The target is a glutathione S-transferase from Actinomycetes.

Target sequence: MTTILHLALPEDWEAARATGTYTASTRGATIAQQGFMHASYDADQALRVHAFAYAGRPDVVITELDVGALAAAGLTVRAEPGDPSDPESERFPHVYGGDVPIALMSVRPGGLEALRAGLVPGPDADPLP

Starting nanobody, numbered sequentially along the chain: QVQLQESGGGLVQAGGSLRLSCAASAASISTYAMGWYRQAPGKERAAAAAAFVNGDTDAADSVKGRFTISRDNAKNTVYLQMNSLKPEDTAVYYCAAWDLKGGFYPYWGQGTQVTVSS

Backbone model:
Amino acid sequence: MTTILHLALPEDWEAARATGTYTASTRGATIAQQGFMHASYDADQALRVHAFAYAGRPDVVITELDVGALAAAGLTVRAEPGDPSDPESERFPHVYGGDVPIALMSVRPGGLEALRAGLVPGPDADPLP
Amino acid sequence: QVQLQESGGGLVQAGGSLRLSCAASAASISTYAMGWYRQAPGKERAAAAAAFVNGDTDAADSVKGRFTISRDNAKNTVYLQMNSLKPEDTAVYYCAAWDLKGGFYPYWGQGTQVTVSS
Repeated sequence: MTTILHLALPEDWEAARATGTYTASTRGATIAQQGFMHASYDADQALRVHAFAYAGRPDVVITELDVGALAAAGLTVRAEPGDPSDPESERFPHVYGGDVPIALMSVRPGGLEALRAGLVPGPDADPLP
Repeated sequence: QVQLQESGGGLVQAGGSLRLSCAASAASISTYAMGWYRQAPGKERAAAAAAFVNGDTDAADSVKGRFTISRDNAKNTVYLQMNSLKPEDTAVYYCAAWDLKGGFYPYWGQGTQVTVSS
């Protein structure tokens, strides 16, 4: 099983719990605006994203998504470069197919601090293309 | 591809203020998230403040209430207003821009030195 991580602002997560559907992507943009949901392959990548764009929000919710479950629901994960003008730049998982039902997202307990400390068991990390 | 040039750094006494500018060229910043990052001697580059495409802003806890990021899309320029400066704020300050298509691969400026004396 391959899982990916998404950093959610608490306000976006709470809105998604009320509606059943998660709509945010890269910080400050929606899935509709961006065309995909931005995610991370592992804790190290997610922590670098946090340090870069979420440094003022230690309260992010760490969510997990199973790539197989996404596919069964018609959402596909692509490994795409972080800099689209440089195809050799670091790749990130992008979830295509629209807004994400929250039933496909699990909350990793302990938030950012547990992710940083390595106390939360990580998913088995199979390579994506 | 967007090009960034910082200005406004210098030497300032503790408690003082500075305003950094980041002039962008070769692309409009209206579709970019913009940020200020700083690197103190012997430390890794760290986020100070960011302005996102949706108009939200954020600042690192260490500078909240003291630093304010703003953007002027008409002038293609981003500012960092730094108030109540402390010696700990001494660093090279870098402007960064990243677009939404890739997410997190920024274009960097060359940096401007800020030195806060006690």

All structures and binding effects described here are inferred by computation, not observed in experiments.

## Round 1: P106L

The CDR3 mutation P106L is expected to enhance affinity greatly, and the variant becomes the working design. Leucine, like proline, lies against target Phe52, so the difference may arise from rearrangement around it. Binder Ala33 now reaches that ring, and binder Trp98 settles against target Thr26 and His38. In exchange, binder Phe104 leaves His38 and binder Trp108 leaves Phe52.

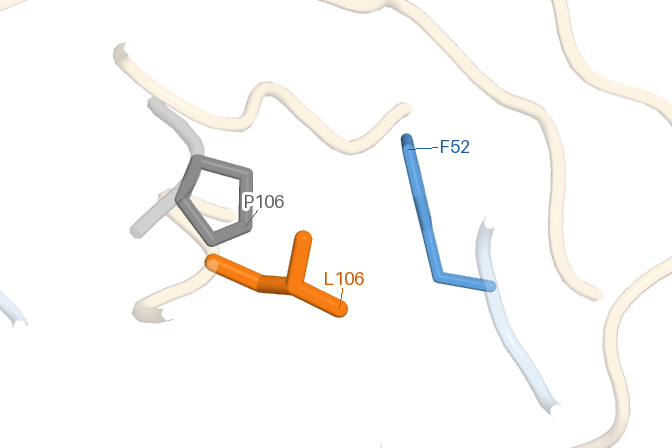
P106L beside target Phe52, with the old side chain gray, the new one orange and target residues blue. Each close-up shows one of several predicted models, with close polar atoms joined by dashes; some don't hold up in repeat predictions, and the text doesn't count them.

## Round 2: G102V

With G102V in CDR3, the nanobody is predicted to bind far worse. Binder Gly102 skims target His38, Pro81, Gly82, Pro84 and His94, whereas the valine variant has no reliable placement. A branched side chain probably crowds this spot or disfavors a bend that glycine allows.

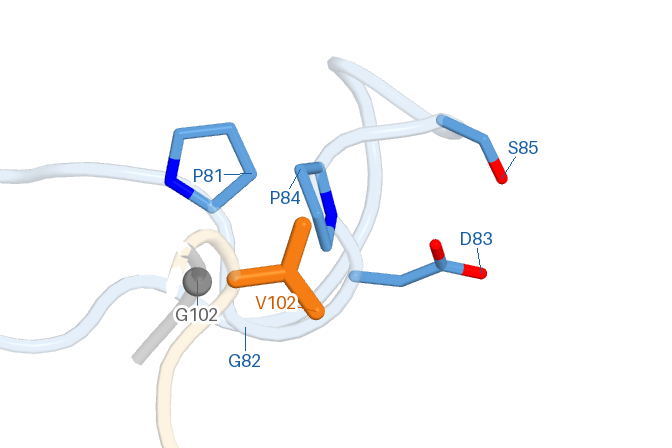
G102V laid onto the earlier pose, near target residues Pro81 to Ser85.

## Round 3: L100T

L100T, also in CDR3, is expected to reduce affinity sharply. Threonine keeps the backbone hydrogen bond to target Gln34 but loses leucine's packing against target Thr26. Binder Ala33, Asn54 and Trp98 also lose contact with target Phe52, Gly28 and His38, respectively. In this setting, the smaller side chain seems to loosen the surrounding fit.

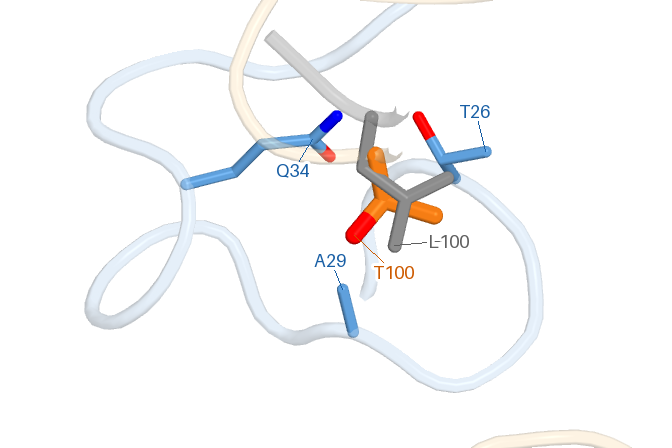
L100T with target Thr26, Ala29 and Gln34.

## Round 4: A33H/N54D/D58S/L100F

The combination A33H/N54D/D58S/L100F is predicted to bind much worse, and no dependable complex emerges. In the working design, CDR2 residue Asp58 forms a salt bridge with target Arg27 and hydrogen bonds to the target backbone at Ala55 and Gly56. Serine cannot supply that charge. The other mutations put rings beside target Phe52 and Thr26 and an acid beside Gly28, so the cause remains unresolved.

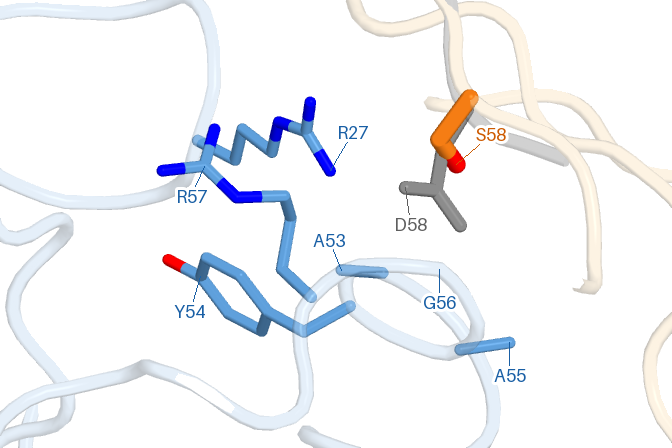
D58S laid onto the earlier pose, with target Arg27 and Ala53 to Arg57.

## Round 5: F52I/N54A/A96V/F104W

A large drop in affinity is expected from F52I/N54A/A96V/F104W. Binder Phe104 ordinarily nestles among target Arg48, Val49, Phe52 and Phe92, a largely nonpolar site that tryptophan might overfill. The binder's own Phe52 rests on target Arg27 and Ala53, its Asn54 meets Gly28, and its Ala96 grazes target Phe52. With all four altered and the binding mode uncertain, none can be singled out.

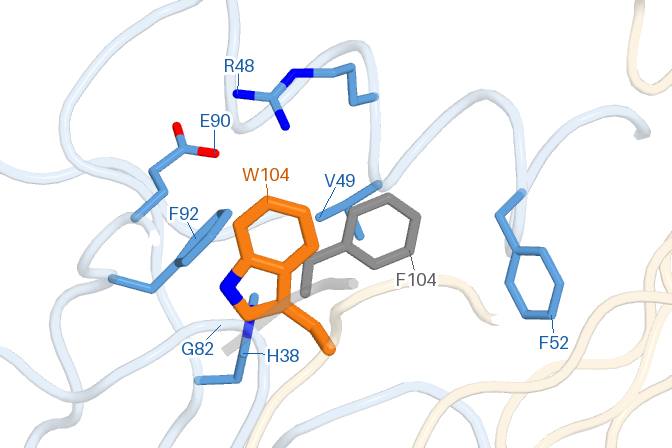
F104W laid onto the earlier pose, among target residues including Arg48, Val49, Phe52 and Phe92.

## Round 6: A33I/L100T/K101R/L106P

A33I/L100T/K101R/L106P is predicted to bind better and becomes the working design. Binder Thr100 now keeps the packing on target Thr26 and the backbone bond to Gln34, while adding a further hydrogen bond to Gln34 and a backbone bond to His38. Binder Ile33 and Arg101 touch the target only lightly. The restored Pro106 lies on target Phe52, joined by binder Ala96 and Trp108. Binder Asp58 and Gly103 lose hydrogen bonds to target Gly56 and His38, and binder Asp99 leaves Pro84.

The polar contacts around Thr100 may contribute, but no single mutation can take the credit. L100T alone is unfavorable in round 3, and L106P undoes round 1, so the value of these residues appears to depend on their neighbors.

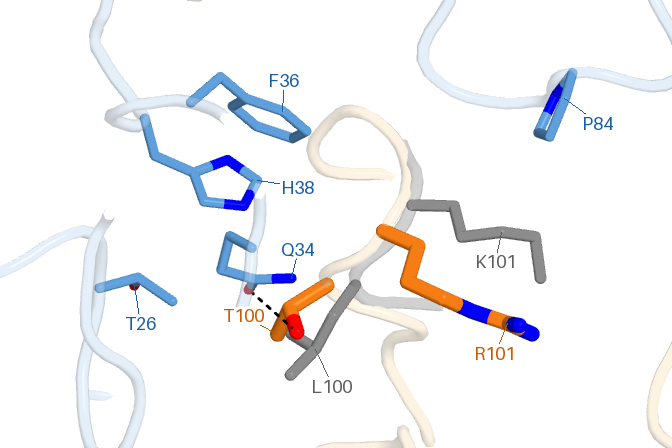
L100T and K101R with target Thr26, Gln34, Phe36, His38 and Pro84.

## Round 7: Y105H

Y105H in CDR3 leaves predicted affinity about the same, and the working design keeps its tyrosine. Both rings lie against the target loop at Gly82 and Asp83. This suggests that a flat side chain covering the loop matters more than tyrosine's hydroxyl.

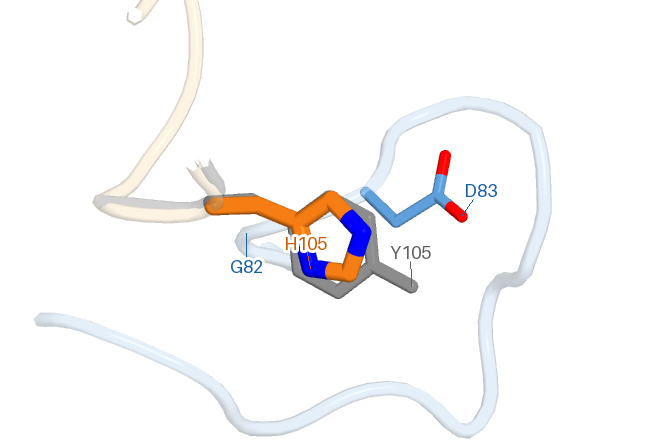
Y105H beside target Gly82 and Asp83.

## Round 8: G102L

The G102L variant is predicted to bind far worse. Binder Gly102 passes close to target His38, Gly82 and His94, and with leucine there the complex cannot be modelled with confidence. As with valine, either added bulk or reduced backbone freedom could be responsible.

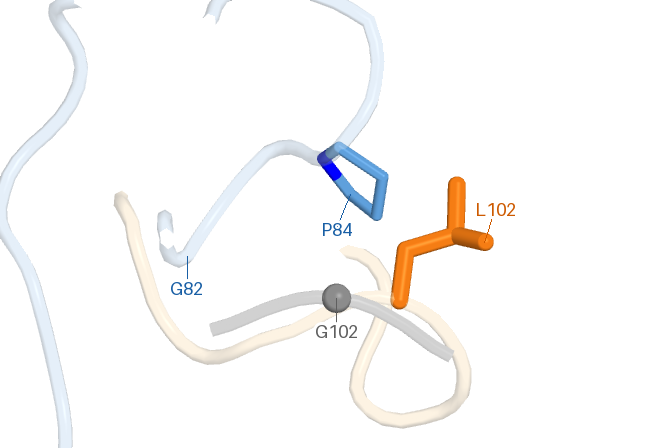
G102L beside target Gly82 and Pro84.

## Round 9: D58S/A59G/R101T/Y105F

Together, D58S/A59G/R101T/Y105F are expected to reduce affinity substantially. The nanobody shifts on the target, and the salt bridge to target Arg27 is gone. Binder Ser58 instead hydrogen bonds to the backbone of the target's terminal Pro129, which Gly59 also brushes. Binder Thr101 gains hydrogen bonds to target Gly82 and His94 and packs against Pro84, while binder Phe105 keeps only Asp83.

Target His38 loses its contacts with binder Trp98 and Thr100. The new hydrogen bonds apparently fail to compensate for the disturbed interface.

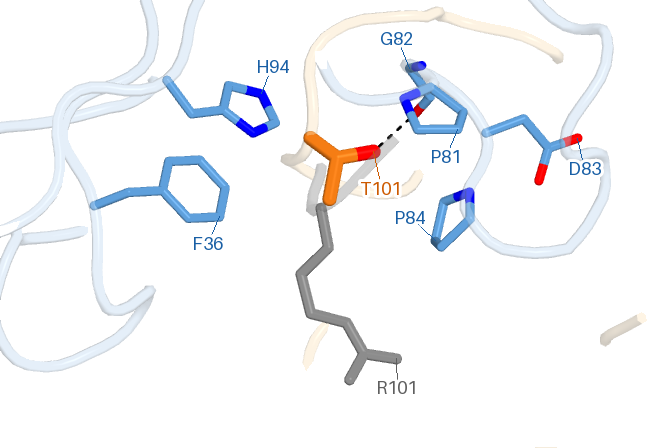
R101T with the old binder laid onto the new pose, near target Gly82, Pro84 and His94.

## Round 10: D58E/A59L/A96N/G102F

For D58E/A59L/A96N/G102F, the prediction is much worse binding, with no trustworthy placement. Glutamate retains the charge that faces target Arg27 but lengthens its reach, leucine adds bulk near target Gly56, and asparagine brings a polar group to target Phe52. The earlier results at binder Gly102 make G102F a likely culprit, so this round says little about glutamate itself.

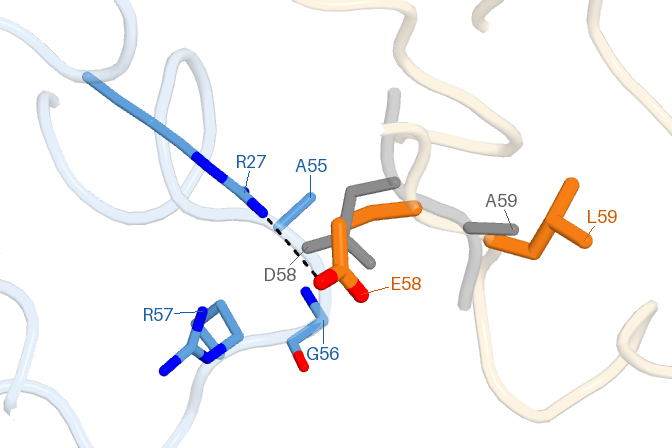
D58E and A59L with target Arg27, Ala55, Gly56 and Arg57.

## Round 11: F52N/D58Y/Y105D/P106A

F52N/D58Y/Y105D/P106A is expected to reduce affinity heavily. Target Arg27 loses both the aromatic ring and the acid that the binder offers it. Binder Asp105 would put a negative charge near target Asp83, and Ala106 has less surface for target Phe52. Any of these could contribute, but the modelled complex is too uncertain to tell.

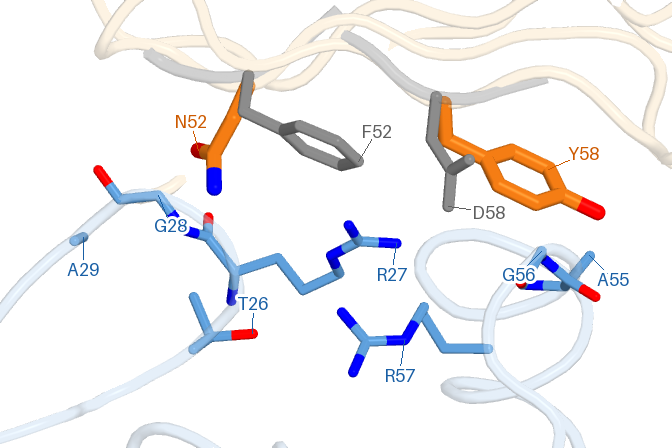
D58Y and F52N laid onto the earlier pose, near target Arg27, Gly28 and Gly56.

## Round 12: G103S

The small CDR3 mutation G103S is predicted to make binding far worse. Binder Gly103 sits lightly against target Pro81, Gly82, Phe92 and His94, and the serine variant finds no convincing position. Such sensitivity suggests a tight space or a backbone shape that favors glycine.

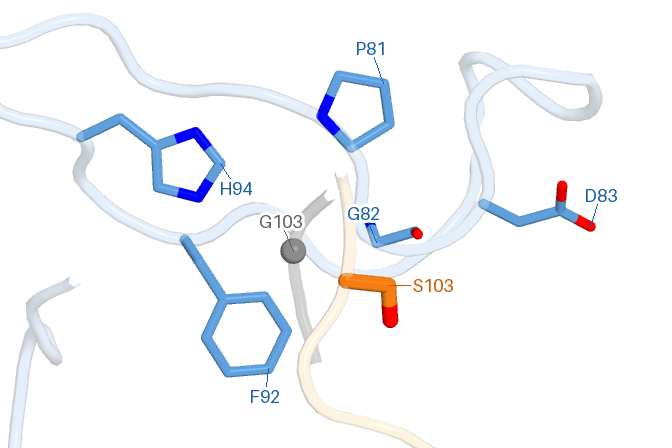
G103S laid onto the earlier pose, with target Pro81, Gly82, Asp83, Phe92 and His94.

## Round 13: G103N

G103N is likewise expected to reduce affinity greatly. Asparagine can often adopt glycine-like backbone angles, yet it yields no reliable complex either. Limited room beside target Pro81, Phe92 and His94 is therefore a plausible explanation.

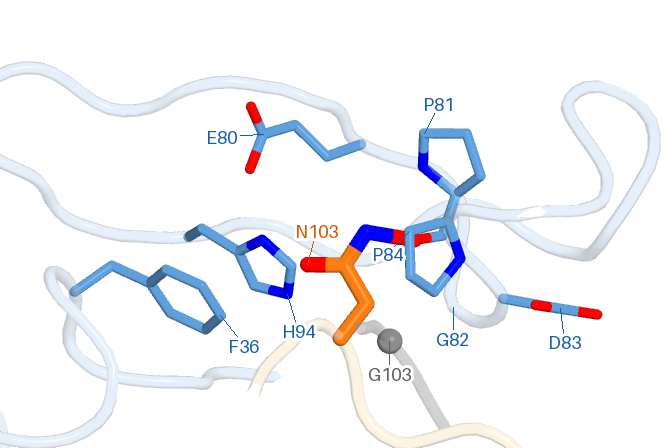
G103N among target residues including Pro81, Gly82 and His94.

## Round 14: A97D

With A97D, at the base of CDR3, predicted affinity falls steeply and the placement becomes uncertain. Binder Ala97 only grazes target Phe52, so lost contact hardly explains the result. A charge in this nonpolar neighborhood may be costly, or may unsettle the loop.

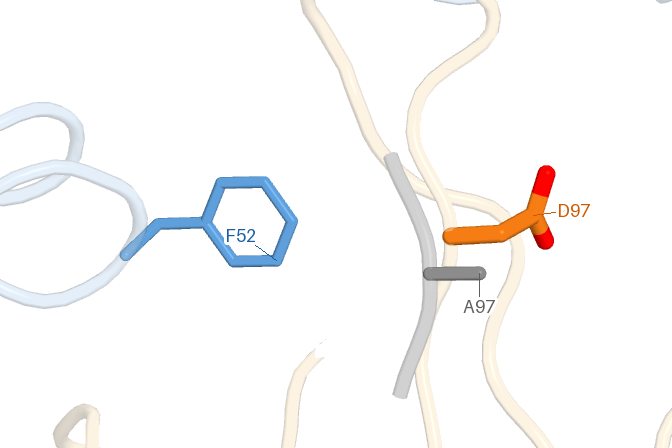
A97D near target Phe52.

## Round 15: I33F/F52M/N54Q/G103P

The I33F/F52M/N54Q/G103P variant is predicted to bind much worse. Binder Phe33 gains packing on target Phe52 and Ala53, and Pro103 on target Gly82, Pro84 and His94. Binder Gly102 adds a backbone bond to target Gln34, and Phe104 reaches His38. However, binder Met52 keeps only Arg27, Gln54 eases away from Gly28, Asp58 packs less closely on Arg27, and Trp98 leaves His38 and Val49. The added bulk may displace established contacts, though the mutations cannot be judged separately.

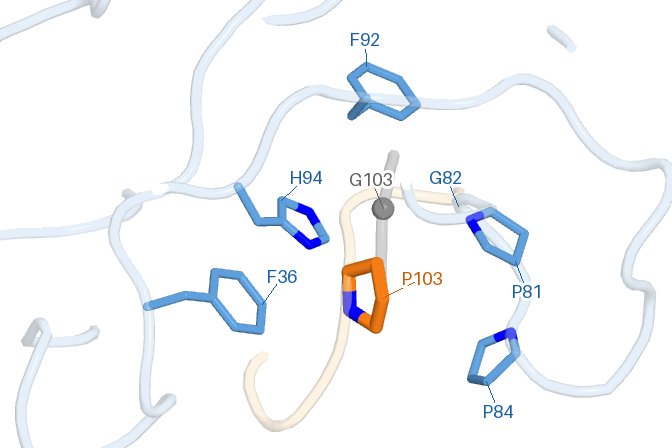
G103P with target residues including Gly82, Pro84 and His94.

## What the target asks of a binder

The best design overall comes from round 6 and differs from the start by A33I/L100T/K101R. It is predicted to bind far better than the starting nanobody, with a confidently modelled interface.

Final sequence: QVQLQESGGGLVQAGGSLRLSCAASAASISTYIMGWYRQAPGKERAAAAAAFVNGDTDAADSVKGRFTISRDNAKNTVYLQMNSLKPEDTAVYYCAAWDTRGGFYPYWGQGTQVTVSS

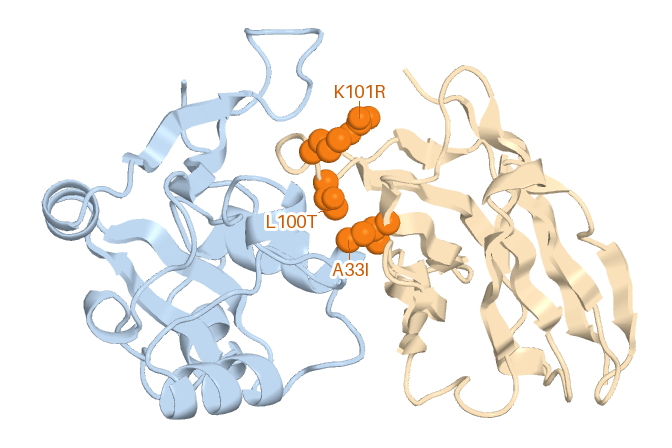
The final complex, with the target pale blue, the binder pale orange and side chains that differ from the start as orange spheres.

The predictions favor an aromatic and nonpolar surround for the target's helical Phe52, supplied by binder Tyr37, Ala96, Trp98, Phe104, Pro106 and Trp108. Tyr37 also hydrogen bonds to its backbone, while Trp98 and Phe104 extend the packing to target His38, Val49 and Phe92. Leucine also serves at binder position 106, depending on context.

At the edges, the favored design pairs target Arg27 with an acid at binder position 58 and a ring at 52, although neither is tested alone. Binder Thr100 hydrogen bonds to target Gln34 and His38, but is favored only alongside its companion mutations. The target's Gly82–Asp83 loop accepts tyrosine or histidine at binder position 105, and binder Tyr107 hydrogen bonds to Asp83.

The models argue most clearly against replacing binder Gly102 or Gly103, or placing an acid at position 97. These residues hardly touch the target, yet their smallness appears to let CDR3 fit.